# A helical minibinder against the UPF0235 protein THC_0056

The target is THC_0056, a UPF0235 protein from Thermodesulfobacteriota, or possibly one domain of it.

Target sequence: MLLKVKVKPSSGRDEILVFKEPDYMEISLRAKPENNEANLALCKFLARVFEKSVDAIKIIQGKTSKRKVLSIEGLTEAELKERFSR

The site consists mainly of β-strands, which carry the target's hydrophobic Leu2, Ile60 and Val69 alongside Lys4, Tyr24, Gln61 and Arg67. A target loop from Gly62 to Lys66 adjoins them. The binder is a helical protein of 91 residues.

Starting design: QLSRAALRLLARLRASFARVYPGSLDLFVFILDSAREAGADSADIVRDHALAILASIAEFGKDDDDDEEFVRESRRNRAAFEEVKDRVANQ

Modelled complex:
Amino acid sequence: MLLKVKVKPSSGRDEILVFKEPDYMEISLRAKPENNEANLALCKFLARVFEKSVDAIKIIQGKTSKRKVLSIEGLTEAELKERFSR
Amino acid sequence: QLSRAALRLLARLRASFARVYPGSLDLFVFILDSAREAGADSADIVRDHALAILASIAEFGKDDDDDEEFVRESRRNRAAFEEVKDRVANQ
Repeated sequence: MLLKVKVKPSSGRDEILVFKEPDYMEISLRAKPENNEANLALCKFLARVFEKSVDAIKIIQGKTSKRKVLSIEGLTEAELKERFSR
Repeated sequence: QLSRAALRLLARLRASFARVYPGSLDLFVFILDSAREAGADSADIVRDHALAILASIAEFGKDDDDDEEFVRESRRNRAAFEEVKDRVANQ
């Protein structure tokens, strides 16, 4: 599925701040936002949260932007709703 | 299964994305895979499916003043799509 993400400035922890159905999240990251480190940190964080391989997660648009669109192989909108809206 | 016309549209779309912005190949792969999952089997359905994805991504980018690169990416991908969307639809 595609997941629409807005990355917020670094905080004391990596966390999902907001989920809006069906496919939008706001995420804070401790990693500095400007480079490949933040992009890798985002993919690693979401891989852990969704219990997927990091290879299942690709940033398809917005690699240099606070707004990112990710493809996440094997994830569904129903899984998101179950995990974050119930 | 995808029709011959749908396969030609997808081949031209892949080539257009690669020519315009090679980083858009992951987007193309998503379009292909999601069209197959949705049971899109004609060129018209694949075209409309691709357009819906591109429009949804562009809509996500509208509300942020400092996302100029995100908007530029969306415009490039849309231009690549517009270049080829009609050329094989009438097979």

All structures and effects described here are computed predictions, and none has been measured. Each design adds binder mutations to the parent, the best design up to that point.

## Around the target loop and Arg67

The first design is Ala5→Arg/Asp63→Glu. Ala5, in helix 1, makes no lasting contact, and Asp63, in helix 3, only grazes target Arg67. In predicted binding the variant outperforms the starting design, and it becomes the parent. Glu63 forms a salt bridge with target Arg67, while Arg5 stays out of contact. Glutamate's longer reach is a plausible cause, although the mutations are not tested separately.

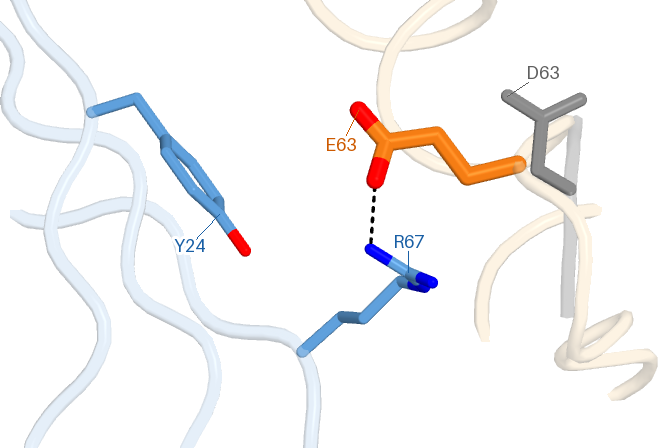
Asp63→Glu, with the old side chain in gray, the new one in orange, and target Tyr24 and Arg67 in blue. Throughout, dashed lines are the polar contacts of just the one model drawn; a bond that most other predictions lack is treated as absent in the text.

Glu69→Ile/Phe70→Leu alters helix 4. Glu69 hydrogen-bonds to target Thr64, while Phe70 lies against target Gln61, Gly62, Ser65, Arg67 and Val69 and makes a backbone hydrogen bond to that glutamine. Swapped into the parent, the pair severely impairs predicted binding. The binder can no longer be placed reliably, so its new contacts are unknown. Leucine may be unable to fill the space of the aromatic ring, but Ile69 could also contribute.

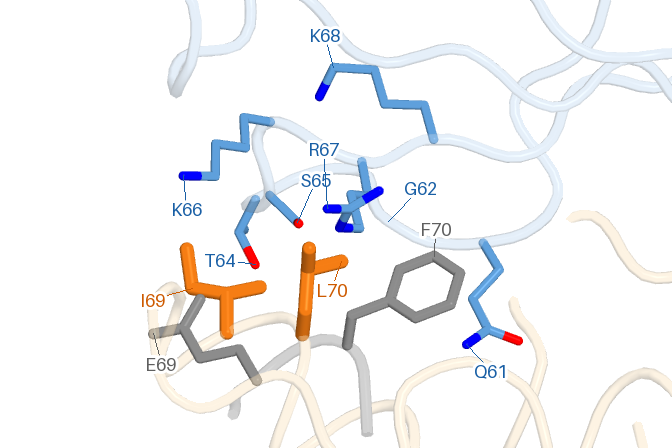
Phe70→Leu and Glu69→Ile overlaid on the parent's pose, near target Gln61, Gly62, Thr64, Ser65 and Arg67.

Gly61→Gln/Ser74→Glu replaces a helix 3 glycine that skims target Arg67 and a helix 4 serine hydrogen-bonded to target Gln61. Modelled binding drops sharply. The binder's new Gln61 meets the target's Gln61 and Arg67 backbone, and Glu74 rests on target Ser65. The binder shifts, bringing its Tyr21 against target Ile60 and Gln61, while its Asp67, Glu69 and Phe70 lose their hydrogen bonds. The larger side chains probably do not fit the original arrangement.

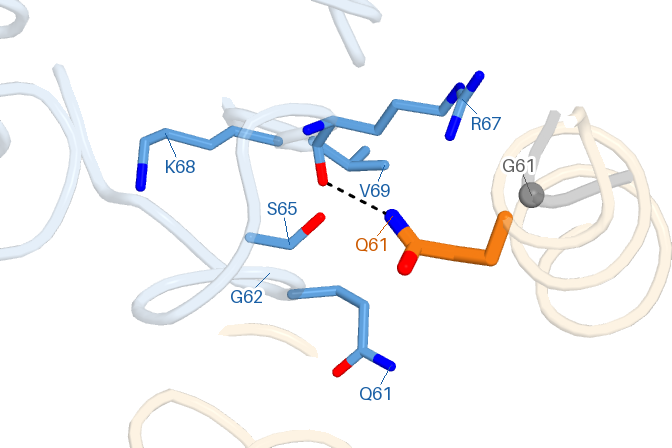
Binder Gly61→Gln, with target Gln61, Ser65, Arg67 and Val69.

In Ala6→Ile/Ala43→Pro/Glu69→Asp, the alanines of helices 1 and 3 lack stable contacts, whereas Glu69 bonds to target Thr64. With these mutations, the complex is predicted to remain about as strong as before, and the parent is kept. None of the new residues steadily engages the target, suggesting that this hydrogen bond is dispensable.

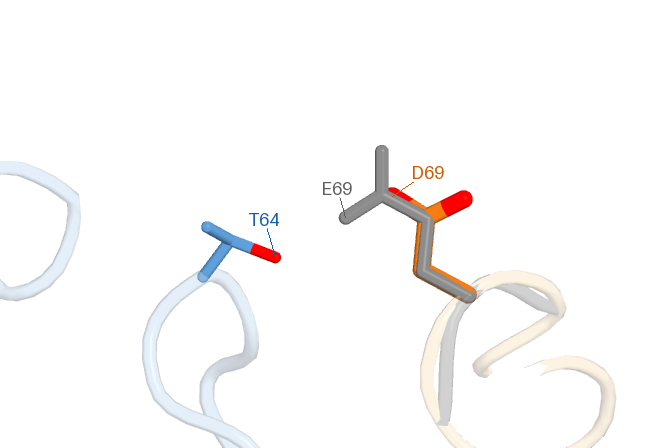
Glu69→Asp beside target Thr64.

## The strand surface and the binder loop

Phe30→Ala/Phe60→Trp changes two aromatic residues. Phe30, in helix 2, covers target Met1 and Leu2, and Phe60, in helix 3, sits among target Lys4, Val5, Tyr24, Arg67 and Val69. Predicted binding is worse than the parent's. Ala30 makes only marginal contact, and Trp60 exchanges target Val69 for Lys68. Binder Ile53 now meets target Leu2, but binder Asp65 and Glu69 lose polar contacts. Reduced hydrophobic burial at either mutated position could explain the decline.

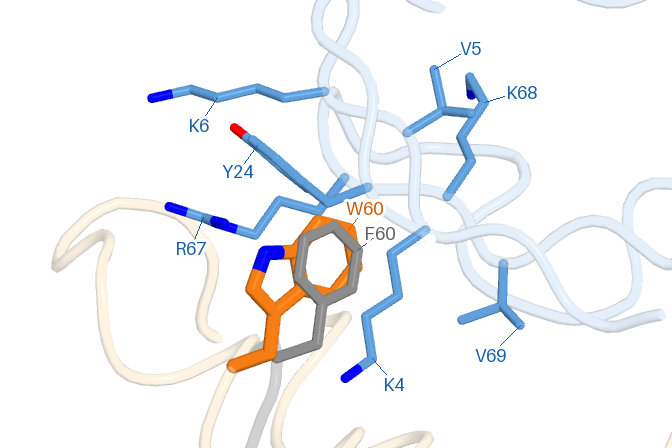
Phe60→Trp among target Lys4, Tyr24, Arg67, Lys68 and Val69.

Asp65→Ala/Glu69→Asp removes a loop carboxylate that pairs with target Lys6, Lys66 and Arg67, and again shortens the partner of target Thr64. The variant's computed binding parallels the parent's, and it is not adopted. Ala65 loses contact, Asp69 hardly reaches target Thr64, and binder Asp64 settles against target Arg67. The lost salt bridges apparently add little, as is common where water competes for the charges.

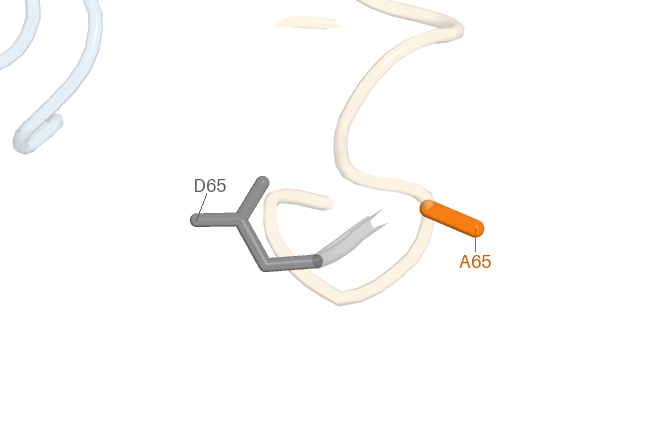
Asp65→Ala, with the parent overlaid on the new pose and no target residue near enough to draw.

Phe30→Ile/Asp67→Ala replaces the ring over target Met1 and Leu2, together with a loop residue hydrogen-bonded to target Ser65. In the parent background, these mutations impair predicted binding. Ile30 contacts target Leu2, Ile60 and Ser71 but leaves Met1. Ala67 disengages, and binder Asp65 parts from target Lys6. A branched side chain may substitute poorly for the ring, though the missing hydrogen bond may matter too.

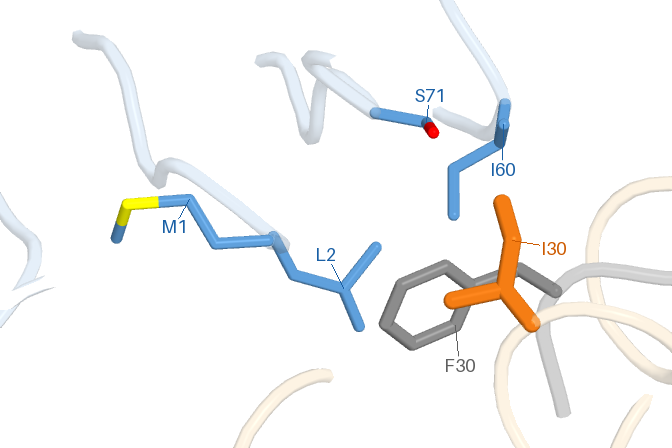
Phe30→Ile with target Met1, Leu2, Ile60 and Ser71.

Phe30→Asn/Glu73→Arg changes the same ring and a helix 4 glutamate that touches target Gln61 and bonds to the backbone of target Gly62. Binding falls in the prediction. Asn30 keeps target Leu2 and hydrogen-bonds to target Ser71, while Arg73 keeps the glutamine contact but loses the backbone bond. Binder Asp65 and Phe70 also shed contacts. The new polar bond seemingly cannot offset the combined losses.

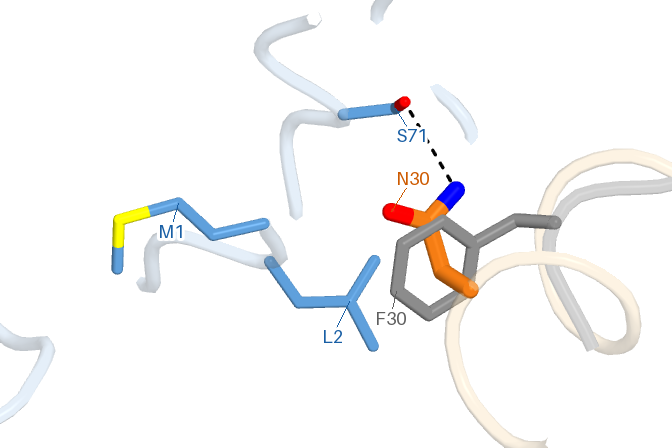
Phe30→Asn with target Met1, Leu2 and Ser71.

## Helix 4 near target Thr64

Glu69→Asp/Val71→Gln/Lys85→Phe lies entirely in helix 4. Of the original residues, only Glu69 has a steady partner, target Thr64. Owing to these mutations, the modelled complex strengthens, and this design becomes the parent. Asp69 only brushes the threonine, Gln71 and Phe85 make no lasting contact, and binder Asp65 loses its bridges to target Lys6 and Lys66. The contacts do not explain the gain. Asp69 has already appeared in neutral designs, so it cannot be credited alone.

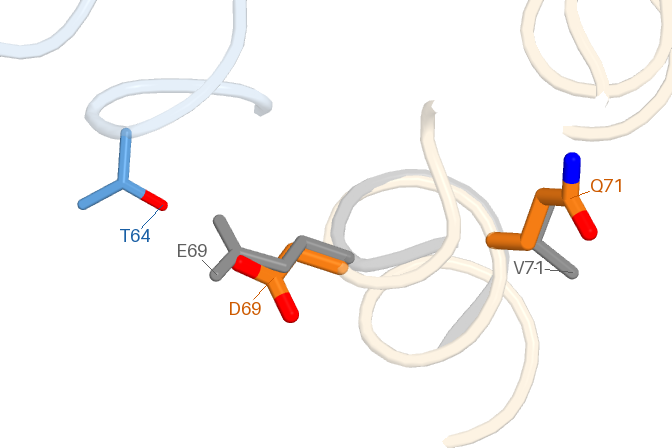
Glu69→Asp and Val71→Gln, with target Thr64.

## Helix 3 across the strands

Phe30→Lys/Phe60→Tyr revisits the rings on target Met1 and Leu2 and on the patch around target Tyr24 and Val69. Predicted binding is far worse than that of the new parent. Yet Lys30 retains its neighbours, and Tyr60 keeps most of its own while hydrogen-bonding to the backbone of target Val5. The cost may lie in stripping water from a charge or a hydroxyl where plain rings sat before.

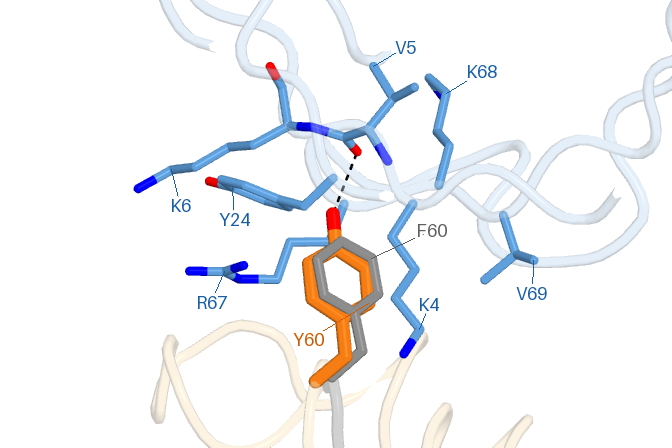
Phe60→Tyr among target Lys4, Val5, Tyr24, Arg67 and Val69.

In Ile53→Val/Ser56→Glu/Asp67→Glu, the isoleucine grazes target Leu2, while the serine and aspartate hydrogen-bond to target Lys4 and Ser65, respectively. The variant roughly matches the parent in predicted binding and is not retained. Val53 remains marginal, Glu56 forms a salt bridge with target Lys4, and Glu67 keeps its bond while reaching target Arg67. Further contacts appear elsewhere, but Glu56 also approaches the like-charged target Asp23, which may cancel any benefit.

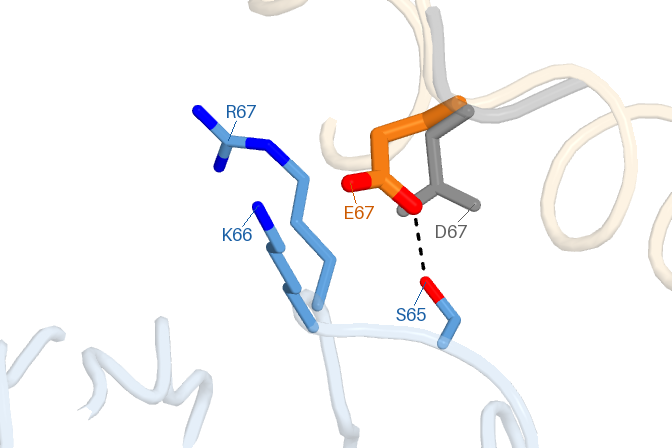
Binder Asp67→Glu beside target Ser65, Lys66 and Arg67.

Asp33→Glu/Phe60→Met changes a helix 2 residue without stable contacts and the ring spanning target Tyr24 and Val69. Introduced into the parent, the pair reduces computed binding. Glu33 remains unengaged. Met60 touches target Lys4, Val5 and Arg67, with a backbone hydrogen bond to the last, but leaves target Tyr24 and Val69. A flexible chain probably covers this patch less well than a flat ring.

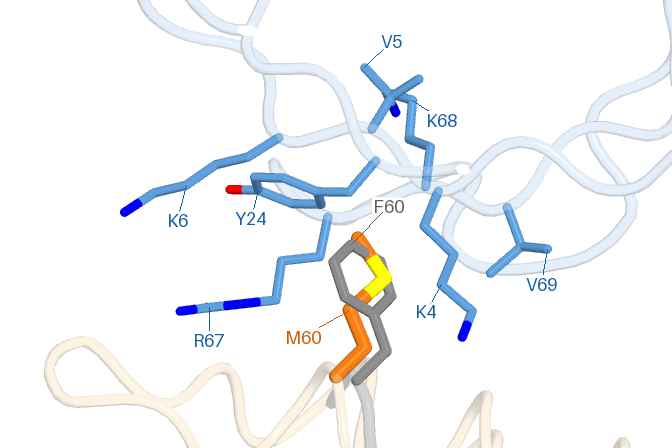
Phe60→Met among target Lys4, Val5, Tyr24, Arg67 and Val69.

Phe60→Arg/Glu63→Lys replaces that ring and the glutamate paired with target Arg67. Modelled binding drops steeply. Arg60 retains only target Lys4 and Tyr24, Lys63 disengages, and binder Asp26, Phe30 and Phe70 lose contacts as well. Repulsion from the target's basic side chains likely compounds the loss of aromatic packing.

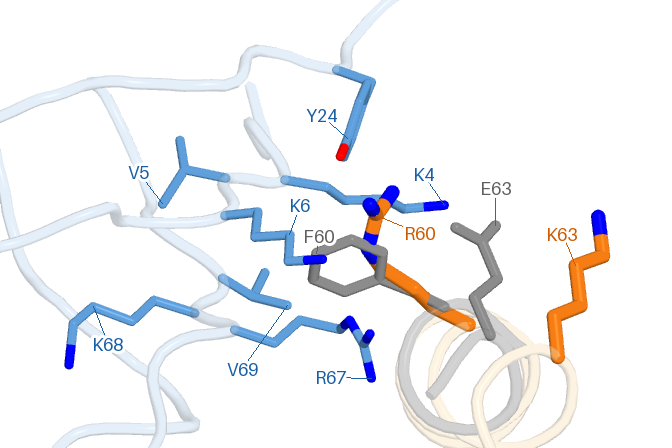
Phe60→Arg and Glu63→Lys, with target Lys4, Tyr24, Arg67 and Val69.

Ile57→Ser/Glu63→Arg/Glu73→Gln alters the isoleucine resting on target Leu2 and Val69, the partner of target Arg67, and the glutamate at target Gln61 and Gly62. As a result, the predicted complex weakens greatly. Ser57 and Arg63 make only glancing contacts, and binder Asn77 loses its hydrogen bond to target Gln61, whereas Gln73 preserves the glutamate's interactions. Lost hydrophobic packing and charge repulsion are both plausible causes.

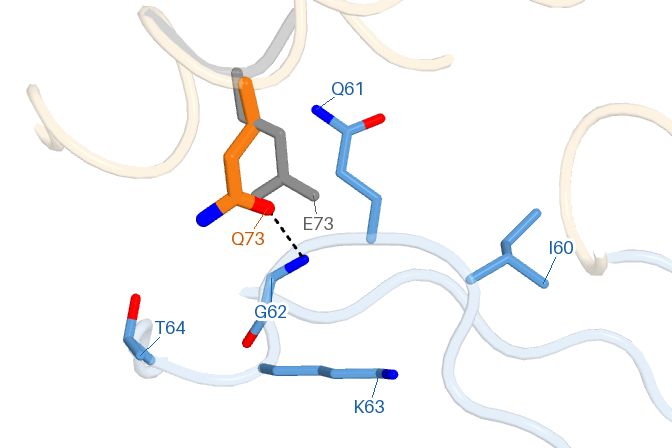
Glu73→Gln near target Ile60, Gln61, Gly62 and Thr64.

Ser56→Gly/Glu63→Leu replaces the residues bonded to target Lys4 and Arg67. Predicted binding is on par with that of the parent, which stays. Gly56 scarcely meets the lysine, and Leu63 lies against the arginine. Neither polar interaction appears essential, perhaps because leucine compensates by packing along arginine's aliphatic stem.

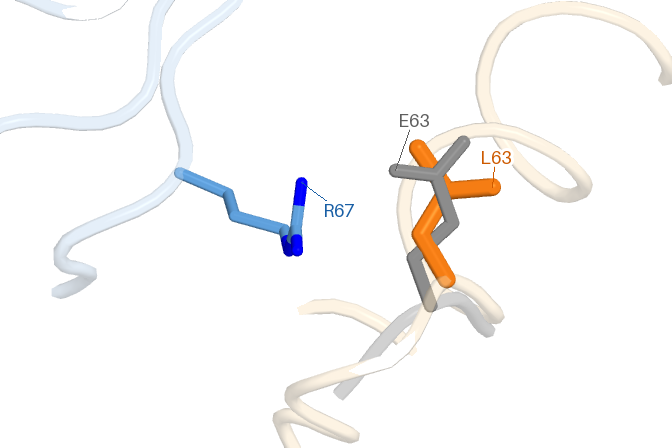
Glu63→Leu beside target Arg67.

Phe60→Asn/Glu73→Gln changes the ring on the strands and the glutamate at target Gln61 and Gly62. The variant underperforms the parent in predicted binding. Gln73 again preserves its contacts. Asn60 touches target Lys4 and Val69 and bonds to the backbone of target Lys68, but gives up target Val5, Tyr24 and Arg67. Binder Phe30 also leaves target Met1. The small amide's poorer coverage is the likelier cause.

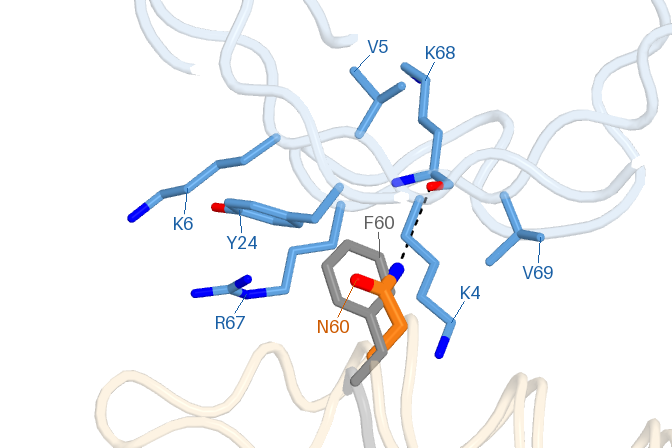
Phe60→Asn among target Lys4, Tyr24, Arg67, Lys68 and Val69.

## The interface as a whole

The best design carries Ala5→Arg/Asp63→Glu/Glu69→Asp/Val71→Gln/Lys85→Phe. Its predicted binding is far better than the starting design's, and its interface is modelled with confidence.

Final design: QLSRRALRLLARLRASFARVYPGSLDLFVFILDSAREAGADSADIVRDHALAILASIAEFGKEDDDDEDFQRESRRNRAAFEEVFDRVANQ

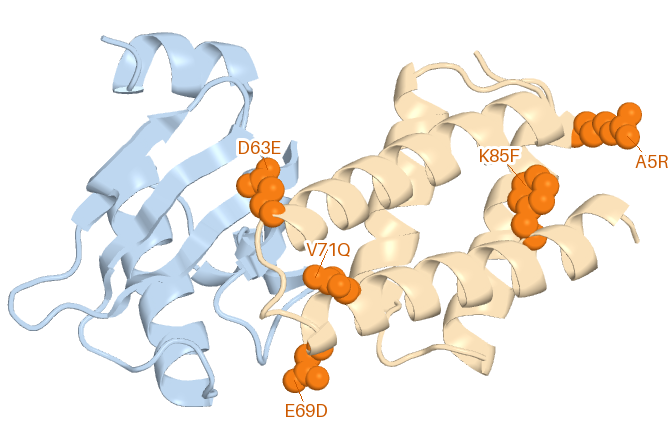
The final complex, with the target in pale blue, the binder in pale orange, and side chains that differ from the start as orange spheres.

The predictions favor a hydrophobic binder face across the strands: Phe30 on target Met1 and Leu2, Ile57 on target Leu2 and Val69, Phe60 among target Lys4, Tyr24, Arg67 and Val69, and Phe70 beside the target loop. Every design that replaces one of these fares worse, although each carries other mutations too. Binder Asp26 and Leu27 meet target Lys58 and Ile60 but remain untested.

Around this face, the predictions favor glutamate at binder position 63, with leucine tolerated, and hydrogen-bonding residues at 73, 74 and 77 facing target Gln61 and Gly62. Polar contacts from binder positions 56, 65 and 69 appear optional. The changes to avoid are positive charge at binder positions 60 and 63, enlarging 61 and 74 together, and trading phenylalanine packing for new hydrogen bonds.